A binder for this site must fit a mostly helical surface where aromatic rings lie among charged and polar side chains. The chemical problem is to cover the greasy parts without leaving any buried polar group short of a partner. The target is a DinB-like domain-containing protein from Sphingobacteriaceae, and the binder is a nanobody, numbered sequentially along its chain. All structures and binding effects here are model predictions, so experiments might show otherwise.

Target sequence: MSIKSDKQTLLQSLKFYEEFLKTVNEDVFLTTPPIDGWAYSEVYSHILGANLMSFIALEKCLNKTAEIKTKKPDWRVRLILFLGRFPPGKLKVPDSVADLVKKITKEEASNQLIRIRKKIEELNINFKNFDANYKMKHPRLGYLDAKNWLRFMVIHTRHHEKQIKRIAESFD

Starting nanobody: EVQLVESGGGLVQAGGSLRLSCVASGIGASLNFMAWYRQPPGNERDWVATIRSSSTNYADSVKGRFTVSRDNAKNTLYLQMNSLEPEDTATYYCWDVIRNIWGQGTLVTVSS

In silico complex, binder last:
């Protein structure tokens, strides 16, 4: 998959969250669902925080202010990035990340969605200064270059759409 | 694969009414969580109404004028639009929220 394709897929996924957000009132957005520990608000908080940090990591790789790591990512990580999805089963958020997730308002979620969407829209798909040796560490996946970070953003953002849909179904 | 096809758009004078239809087809089609959106010319797509198993919800700009409903036997979602205003001019889309599938849209033009 190409950088252009990944950018387009990410923008489409972010658009889903923007449109879905409009369909849910504030009370429901903040309510802990019957079936899942996270409310919509916490899922939004998580994906928005992860996307902002991932974009910063991507930029540092492109600006060459990241670490130099010549070793390829672990083969399991490379397979995830190639297939474009996480492996079957439940992947748990690391305790350090889970402790940071908090409820946000619909206004906060909307503002952050617009901000990250604009950053992604402005991303130059040429990656003309790209050097795979410049990497930033991901807590679970290890050291990733700029292309890996963009692919991770796609995989992760698409993954949580399923969680949003499960929460939606639980309120029926 | 589920497909959504909107119909019923057209030209109408201000104060008039239209009923839009959205027919869902394909294996696994259902109308459990559906929404109507509209895109005015040159503008972004806006939420209009949502219908769930037991509830409906409307944007403030259309409350009291628009009614969303469905006929599960016909796999058809409806949007009844009354007291139309020129500002309601837009392409109207139905959205299967759970499947994240959109129709192609139907154009509604409200003349003054």
């Amino acid at each position: 998959m190409s950088i252009k394709s990944d950018k387009q897929t990410l923008l489409q996924s972010l658009k889903f969250y923007e449109e879905f957000l409009k369909t849910v009132n504030e009370d429901v957005f903040l309510t802990t669902p019957p079936i899942d520990g996270w409310a919509y608000s916490e899922v939004y908080s998580h994906i928005l925080g992860a996307n902002l940090m991932s974009f910063i990591a991507l930029e540092k790789c492109l600006n060459k202010t990241a670490e130099i790591k010549t070793k390829k990512p672990d083969w399991r990580v490379r397979l995830i990035l190639f297939l474009g999805r996480f492996p079957p089963g439940k992947l748990k958020v690391p305790d350090s990340v889970a402790d940071l997730v908090k409820k946000i308002t619909k206004e906060e979620a909307s503002n952050q969605l617009i901000r990250i969407r604009k950053k992604i829209e402005e991303l130059n798909i040429n990656f003309k200064n790209f050097d795979a040796n410049y990497k930033m560490k991901h807590p679970r996946l290890g050291y990733l270059d700029a292309k890996n970070w963009l692919r991770f953003m796609v995989i992760h953002t698409r993954h949580h759409e399923k969680q949003i849909k499960r929460i939606a179904e639980s309120f029926d | 694969e589920v497909q959504l096809v909107e119909s019923g758009g057209g030209l109408v004078q201000a104060g008039g009414s239209l009923r839009l239809s959205c027919v869902a087809s394909g294996i696994g089609a259902s109308l459990n969580f559906m929404a109507w959106y509209r895109q005015p010319p040159g503008n972004e797509r806006d939420w209009v109404a949502t219908i769930r198993s037991s509830s409906t919800n409307y944007a403030d700009s259309v409350k009291g004028r628009f009614t969303v409903s469905r006929d599960n036997a016909k796999n058809t979602l409806y949007l009844q639009m009354n007291s139309l205003e020129p500002e309601d001019t837009a392409t109207y889309y139905c959205w299967d929220v759970i499947r994240n599938i959109w129709g192609q849209g139907t154009l509604v033009t409200v003349s003054s």

Each design makes one or more swaps in the incumbent, the best binder so far. Swapped residues always belong to the nanobody.

We begin with R52→P in CDR2 and W95→T in CDR3. R52 hydrogen-bonds to the backbone of target A168 and forms a salt bridge with target D172, while W95 lies against the target's F16, E19, F20 and T23. The variant's predicted affinity falls sharply. No reliable pose emerges. Proline cannot supply arginine's polar contacts and threonine covers far less surface than tryptophan, so either could be responsible.

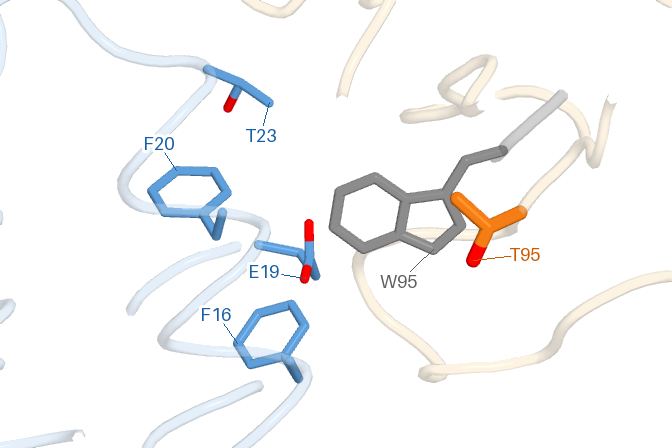
W95→T beside target F16, E19, F20 and T23, with the old side chain gray, the new one orange and target residues blue. Only one of the repeated predictions is pictured each time, with dashes for its possible hydrogen bonds; only those that persist from model to model count as bonds in the text.

Now take W95→Q alone, replacing the ring that spans that same stretch of target helix. Relative to the incumbent, this makes a much poorer predicted binder. Again the complex cannot be placed with confidence. The likely lesson is that a flexible, polar side chain cannot stand in for the broad indole face.

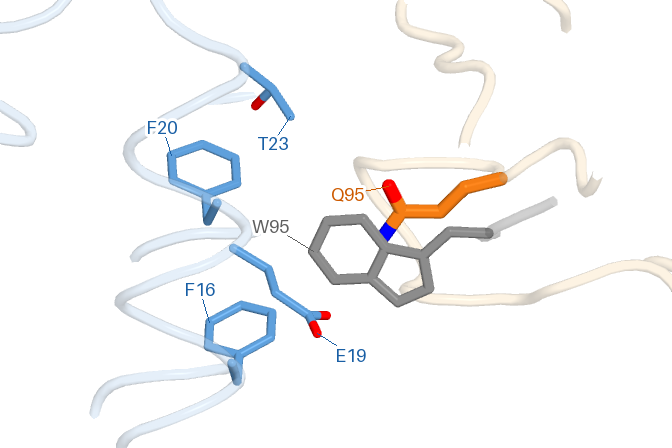
W95→Q with target F16, E19, F20 and T23.

R52→Q removes the charge from the residue that engages target A168 and D172. In the model, this swap seems favorable to binding. Glutamine keeps the hydrogen bond to the A168 backbone and gives up the salt bridge. Exposed ion pairs are often worth little, and a neutral amide may be cheaper to draw out of water, though the contacts alone do not explain the gain. This design becomes the incumbent.

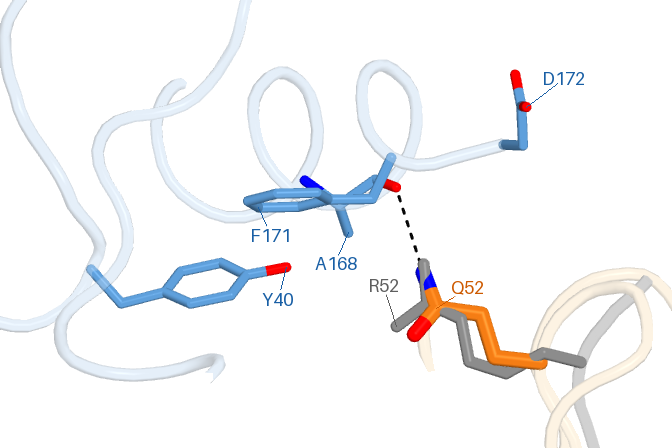
R52→Q with target Y40, A168, F171 and D172.

The next design pairs F33→L in CDR1 with V97→I in CDR3. Both old residues rest on target F20, and F33 also meets target A168. Here the swaps lower predicted binding. L33 leaves F20 and only grazes A168, I97 stays on F20, and the binder's W95 loses touch with target T23. Leucine may be too small to replace the ring, but the pairing prevents us from assigning blame.

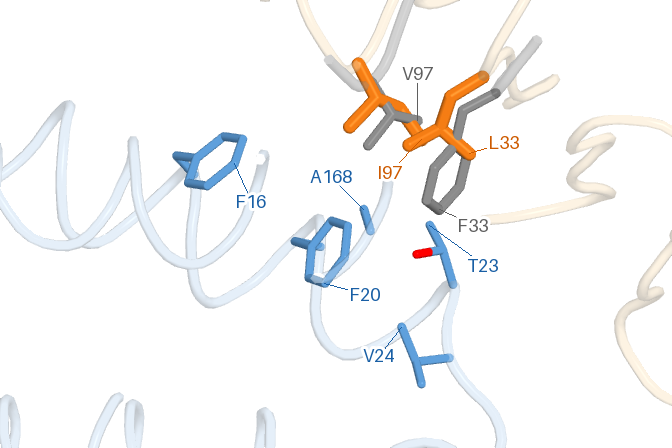
F33→L and V97→I with target F16, F20, T23, V24 and A168.

T50→M and S53→H enlarge two CDR2 residues that lightly brush target T23 and D172, respectively. The pair is predicted to underperform the incumbent by a wide margin. With no dependable pose, we can only suspect crowding: a light contact does not guarantee spare room.

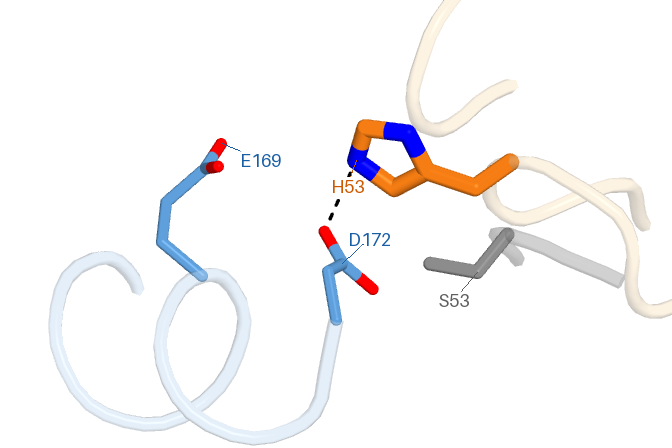
S53→H with target E169 and D172.

Consider F33→Y together with N57→Y. F33 sits against target F20 and A168, while N57, in CDR2, only skims target T23 and N25. The variant's predicted affinity increases. Y33 preserves the ring contacts and adds a hydrogen bond to T23, and Y57 settles against N25. A hydroxyl that finds a partner and a ring that covers more surface are both plausible contributors, and neither is tested alone. Both join Q52 in the new incumbent.

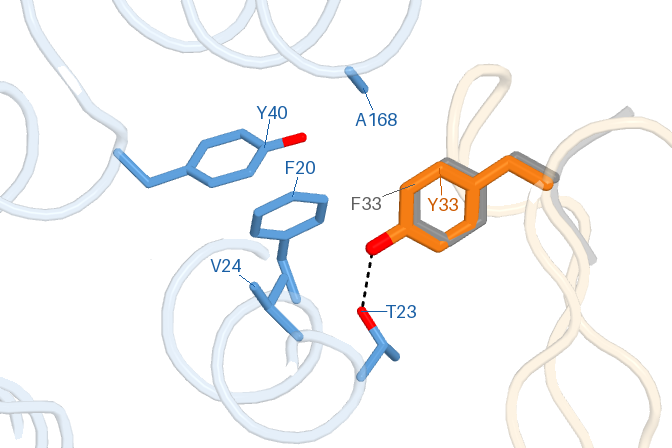
F33→Y with target F20, T23, V24, Y40 and A168.

V97→I, now by itself, adds one carbon to a side chain lying on target F20. Relative to the incumbent, it yields a far weaker predicted binder. Isoleucine still meets F20 and also reaches target T23, but the binder's Y33 loses its hydrogen bond to T23, and its T50 loses one to the T23 backbone. The extra bulk apparently disturbs the neighboring polar contacts.

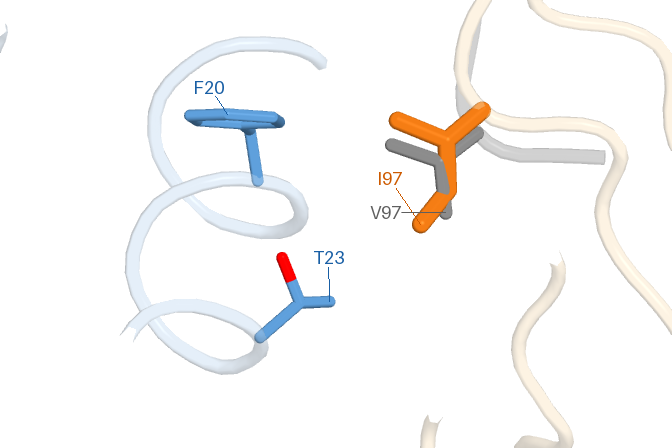
V97→I with target F20 and T23.

Another design combines N32→R in CDR1 with V97→L. N32 hydrogen-bonds to target D172, and V97 touches target F20. The combination appears strongly unfavorable to modelled binding. Yet contacts are gained: R32 lies along target E169 and forms a salt bridge with D172, L97 reaches target F16 as well as F20, and the binder's R45 makes a backbone hydrogen bond with target K22. These additions do not explain the loss.

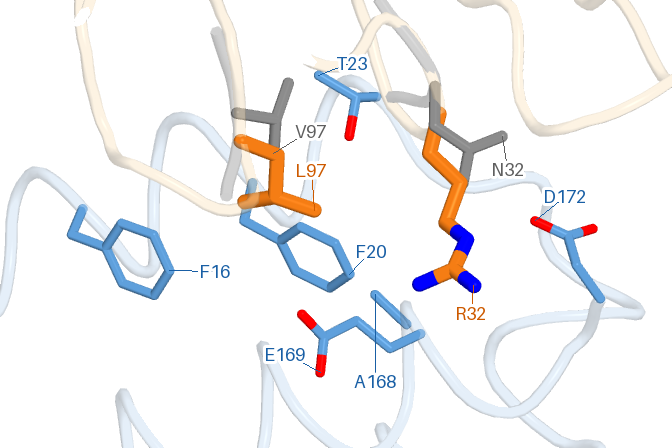
N32→R and V97→L with target F16, F20, A168, E169 and D172.

N32→R alone replaces the same hydrogen-bond partner of target D172 while leaving valine in place. Here predicted binding holds about steady. R32 rests on target E169 and bonds to its backbone. Elsewhere, the binder's Y33 leans on target T23 and its R45 pairs with target E19. One polar arrangement seems to substitute for another, and the incumbent keeps N32. This points to V97→L as the likely liability in the previous design, again suggesting a tight size limit at 97.

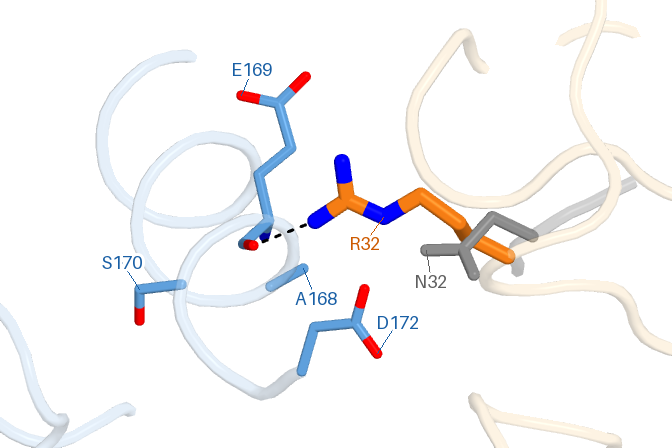
N32→R with target A168, E169, S170 and D172.

A35→G deletes a CDR1 methyl group that makes only glancing contact with target T23. The predicted standing of this design is far below the incumbent's. Glycine has no lasting target contact, although the binder's Y37 now meets target K22. So small a contact hardly accounts for the drop. Perhaps the methyl supports neighboring side chains, or glycine loosens the backbone.

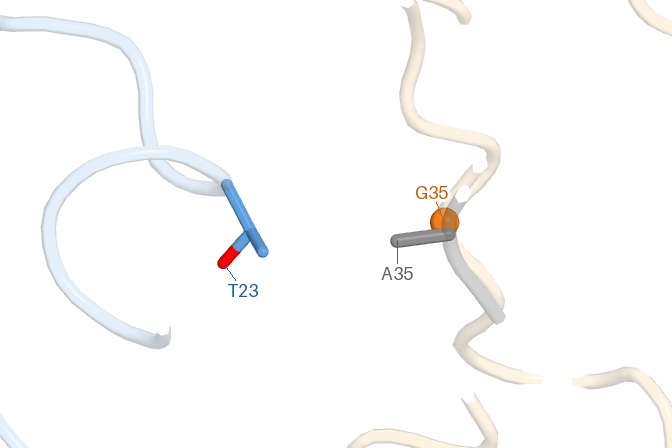
A35→G with target T23.

Y57→W and W95→T enlarge the ring on target N25 and remove the one on target F16, E19, F20 and T23. The variant's computed affinity decreases greatly. W57 extends to target V28 as well as N25, but T95 has no persistent contact. The rest of the binder shifts: Y33 and V97 gain packing on target T23 and Q52 on target F171, while Y37, T50 and N100 lose theirs on target E19, T23 and F16, respectively. Given W95→Q, the missing W95 is the likelier cause, and W57's own effect remains unknown.

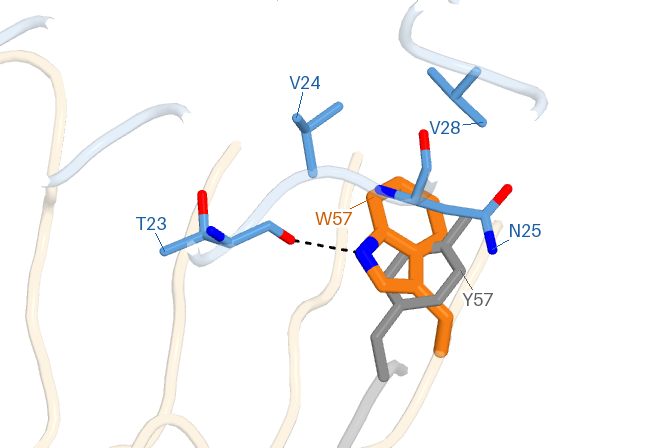
Y57→W with target T23, V24, N25 and V28.

Now consider T50→E with N100→T. In the incumbent, T50 presses against target T23 and hydrogen-bonds to its backbone, while N100, in CDR3, contacts target F16. Relative to the incumbent, the result is a much poorer predicted binder. No trustworthy pose is found. Glutamate, like methionine earlier, may be too long for position 50, and burying its charge would be costly, but N100→T could also contribute.

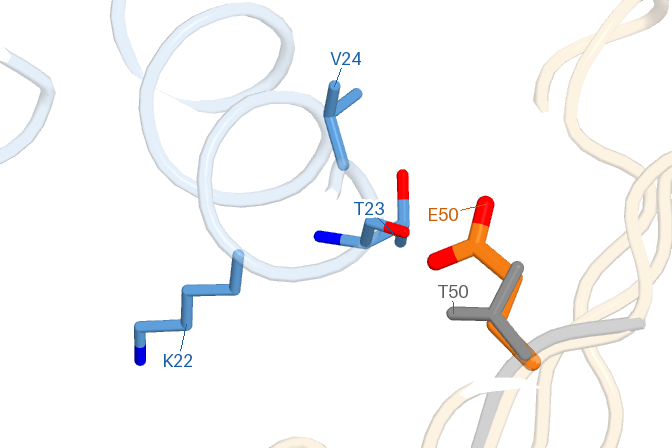
T50→E, laid onto the earlier design's pose, with target K22, T23 and V24.

S30→N changes a CDR1 residue with no regular target contact. It seems inconsequential for predicted binding. Asparagine makes no lasting contact either, so one small polar group probably serves as well as another. The incumbent is unchanged.

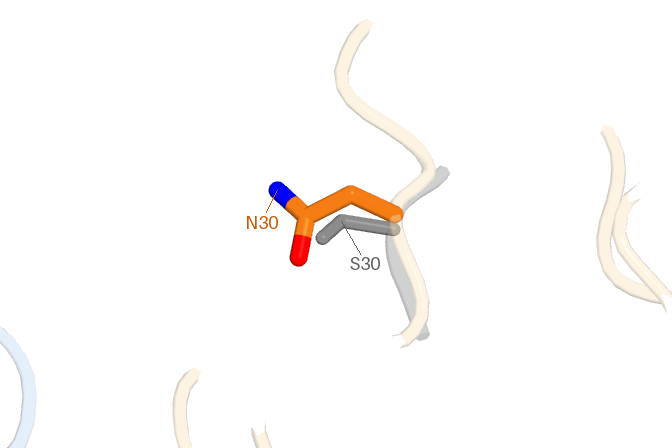
S30→N, with no target residue near enough to be drawn.

Y33→W and V97→D alter two residues that lie on target F20, of which Y33 also meets target A168 and hydrogen-bonds to target T23. Here predicted binding drops steeply. The model cannot settle on a pose. Tryptophan adds bulk and lacks the hydroxyl, while aspartate brings a charge to a greasy contact, so either might spoil the fit.

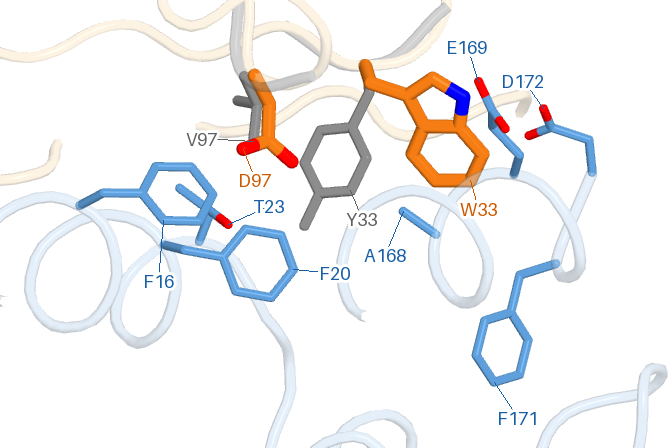
Y33→W and V97→D, laid onto the earlier design's pose, with target F16, F20, T23, A168, E169, F171 and D172.

I98→L moves the branch of a CDR3 side chain that now only brushes target K165, A168 and E169. This design roughly matches the incumbent in predicted binding. Leucine lies more firmly on K165 and A168, but this may be a peripheral spot where either shape will do. I98 stays.

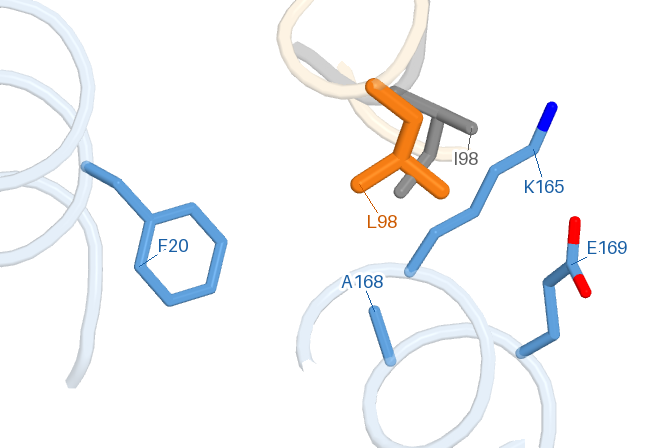
I98→L with target F20, K165, A168 and E169.

The best design overall therefore carries F33→Y, R52→Q and N57→Y. It is predicted to bind far better than the starting nanobody, with a confidently modelled interface.

Its sequence: EVQLVESGGGLVQAGGSLRLSCVASGIGASLNYMAWYRQPPGNERDWVATIQSSSTYYADSVKGRFTVSRDNAKNTLYLQMNSLEPEDTATYYCWDVIRNIWGQGTLVTVSS

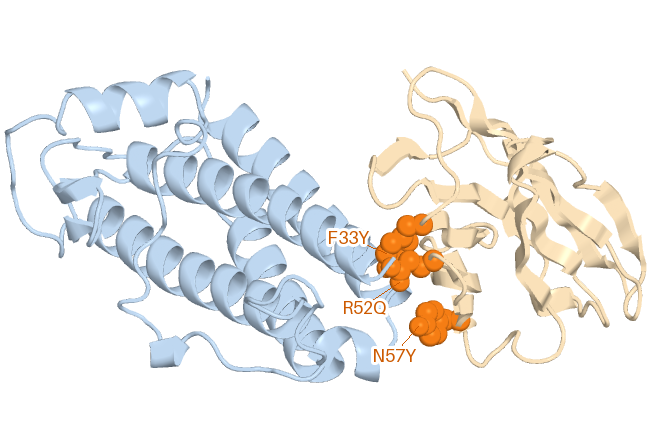
The final complex, with the target pale blue, the binder pale orange and side chains that differ from the start as orange spheres.

What does this target want? The predictions favor a large aromatic at binder position 95, covering target F16, E19, F20 and T23, with a compact valine at 97 against F20. They favor keeping the hydrogen bonds from binder Y33 and T50 to target T23, with alanine nearby at 35. Tyrosines at 33 and 57 are supported as a pair, the latter resting on target N25. At 52, neutral glutamine is preferred to arginine as the partner of the target's A168 backbone. The binder's framework residues Y37 and W102 on target E19, and W47 on target K22 and T23, complete the interface along with N100 on target F16, though none is varied alone.

Binder positions 30, 32 and 98 tolerate the swaps tried. The predictions argue against shrinking 95 or 35 and against enlarging 97. Less certainly, because those swaps come paired with others, they discourage a long side chain at 50 or a charge at 97. On this surface, they favor a close fit around target F20 and T23 over extra contacts gained by adding bulk.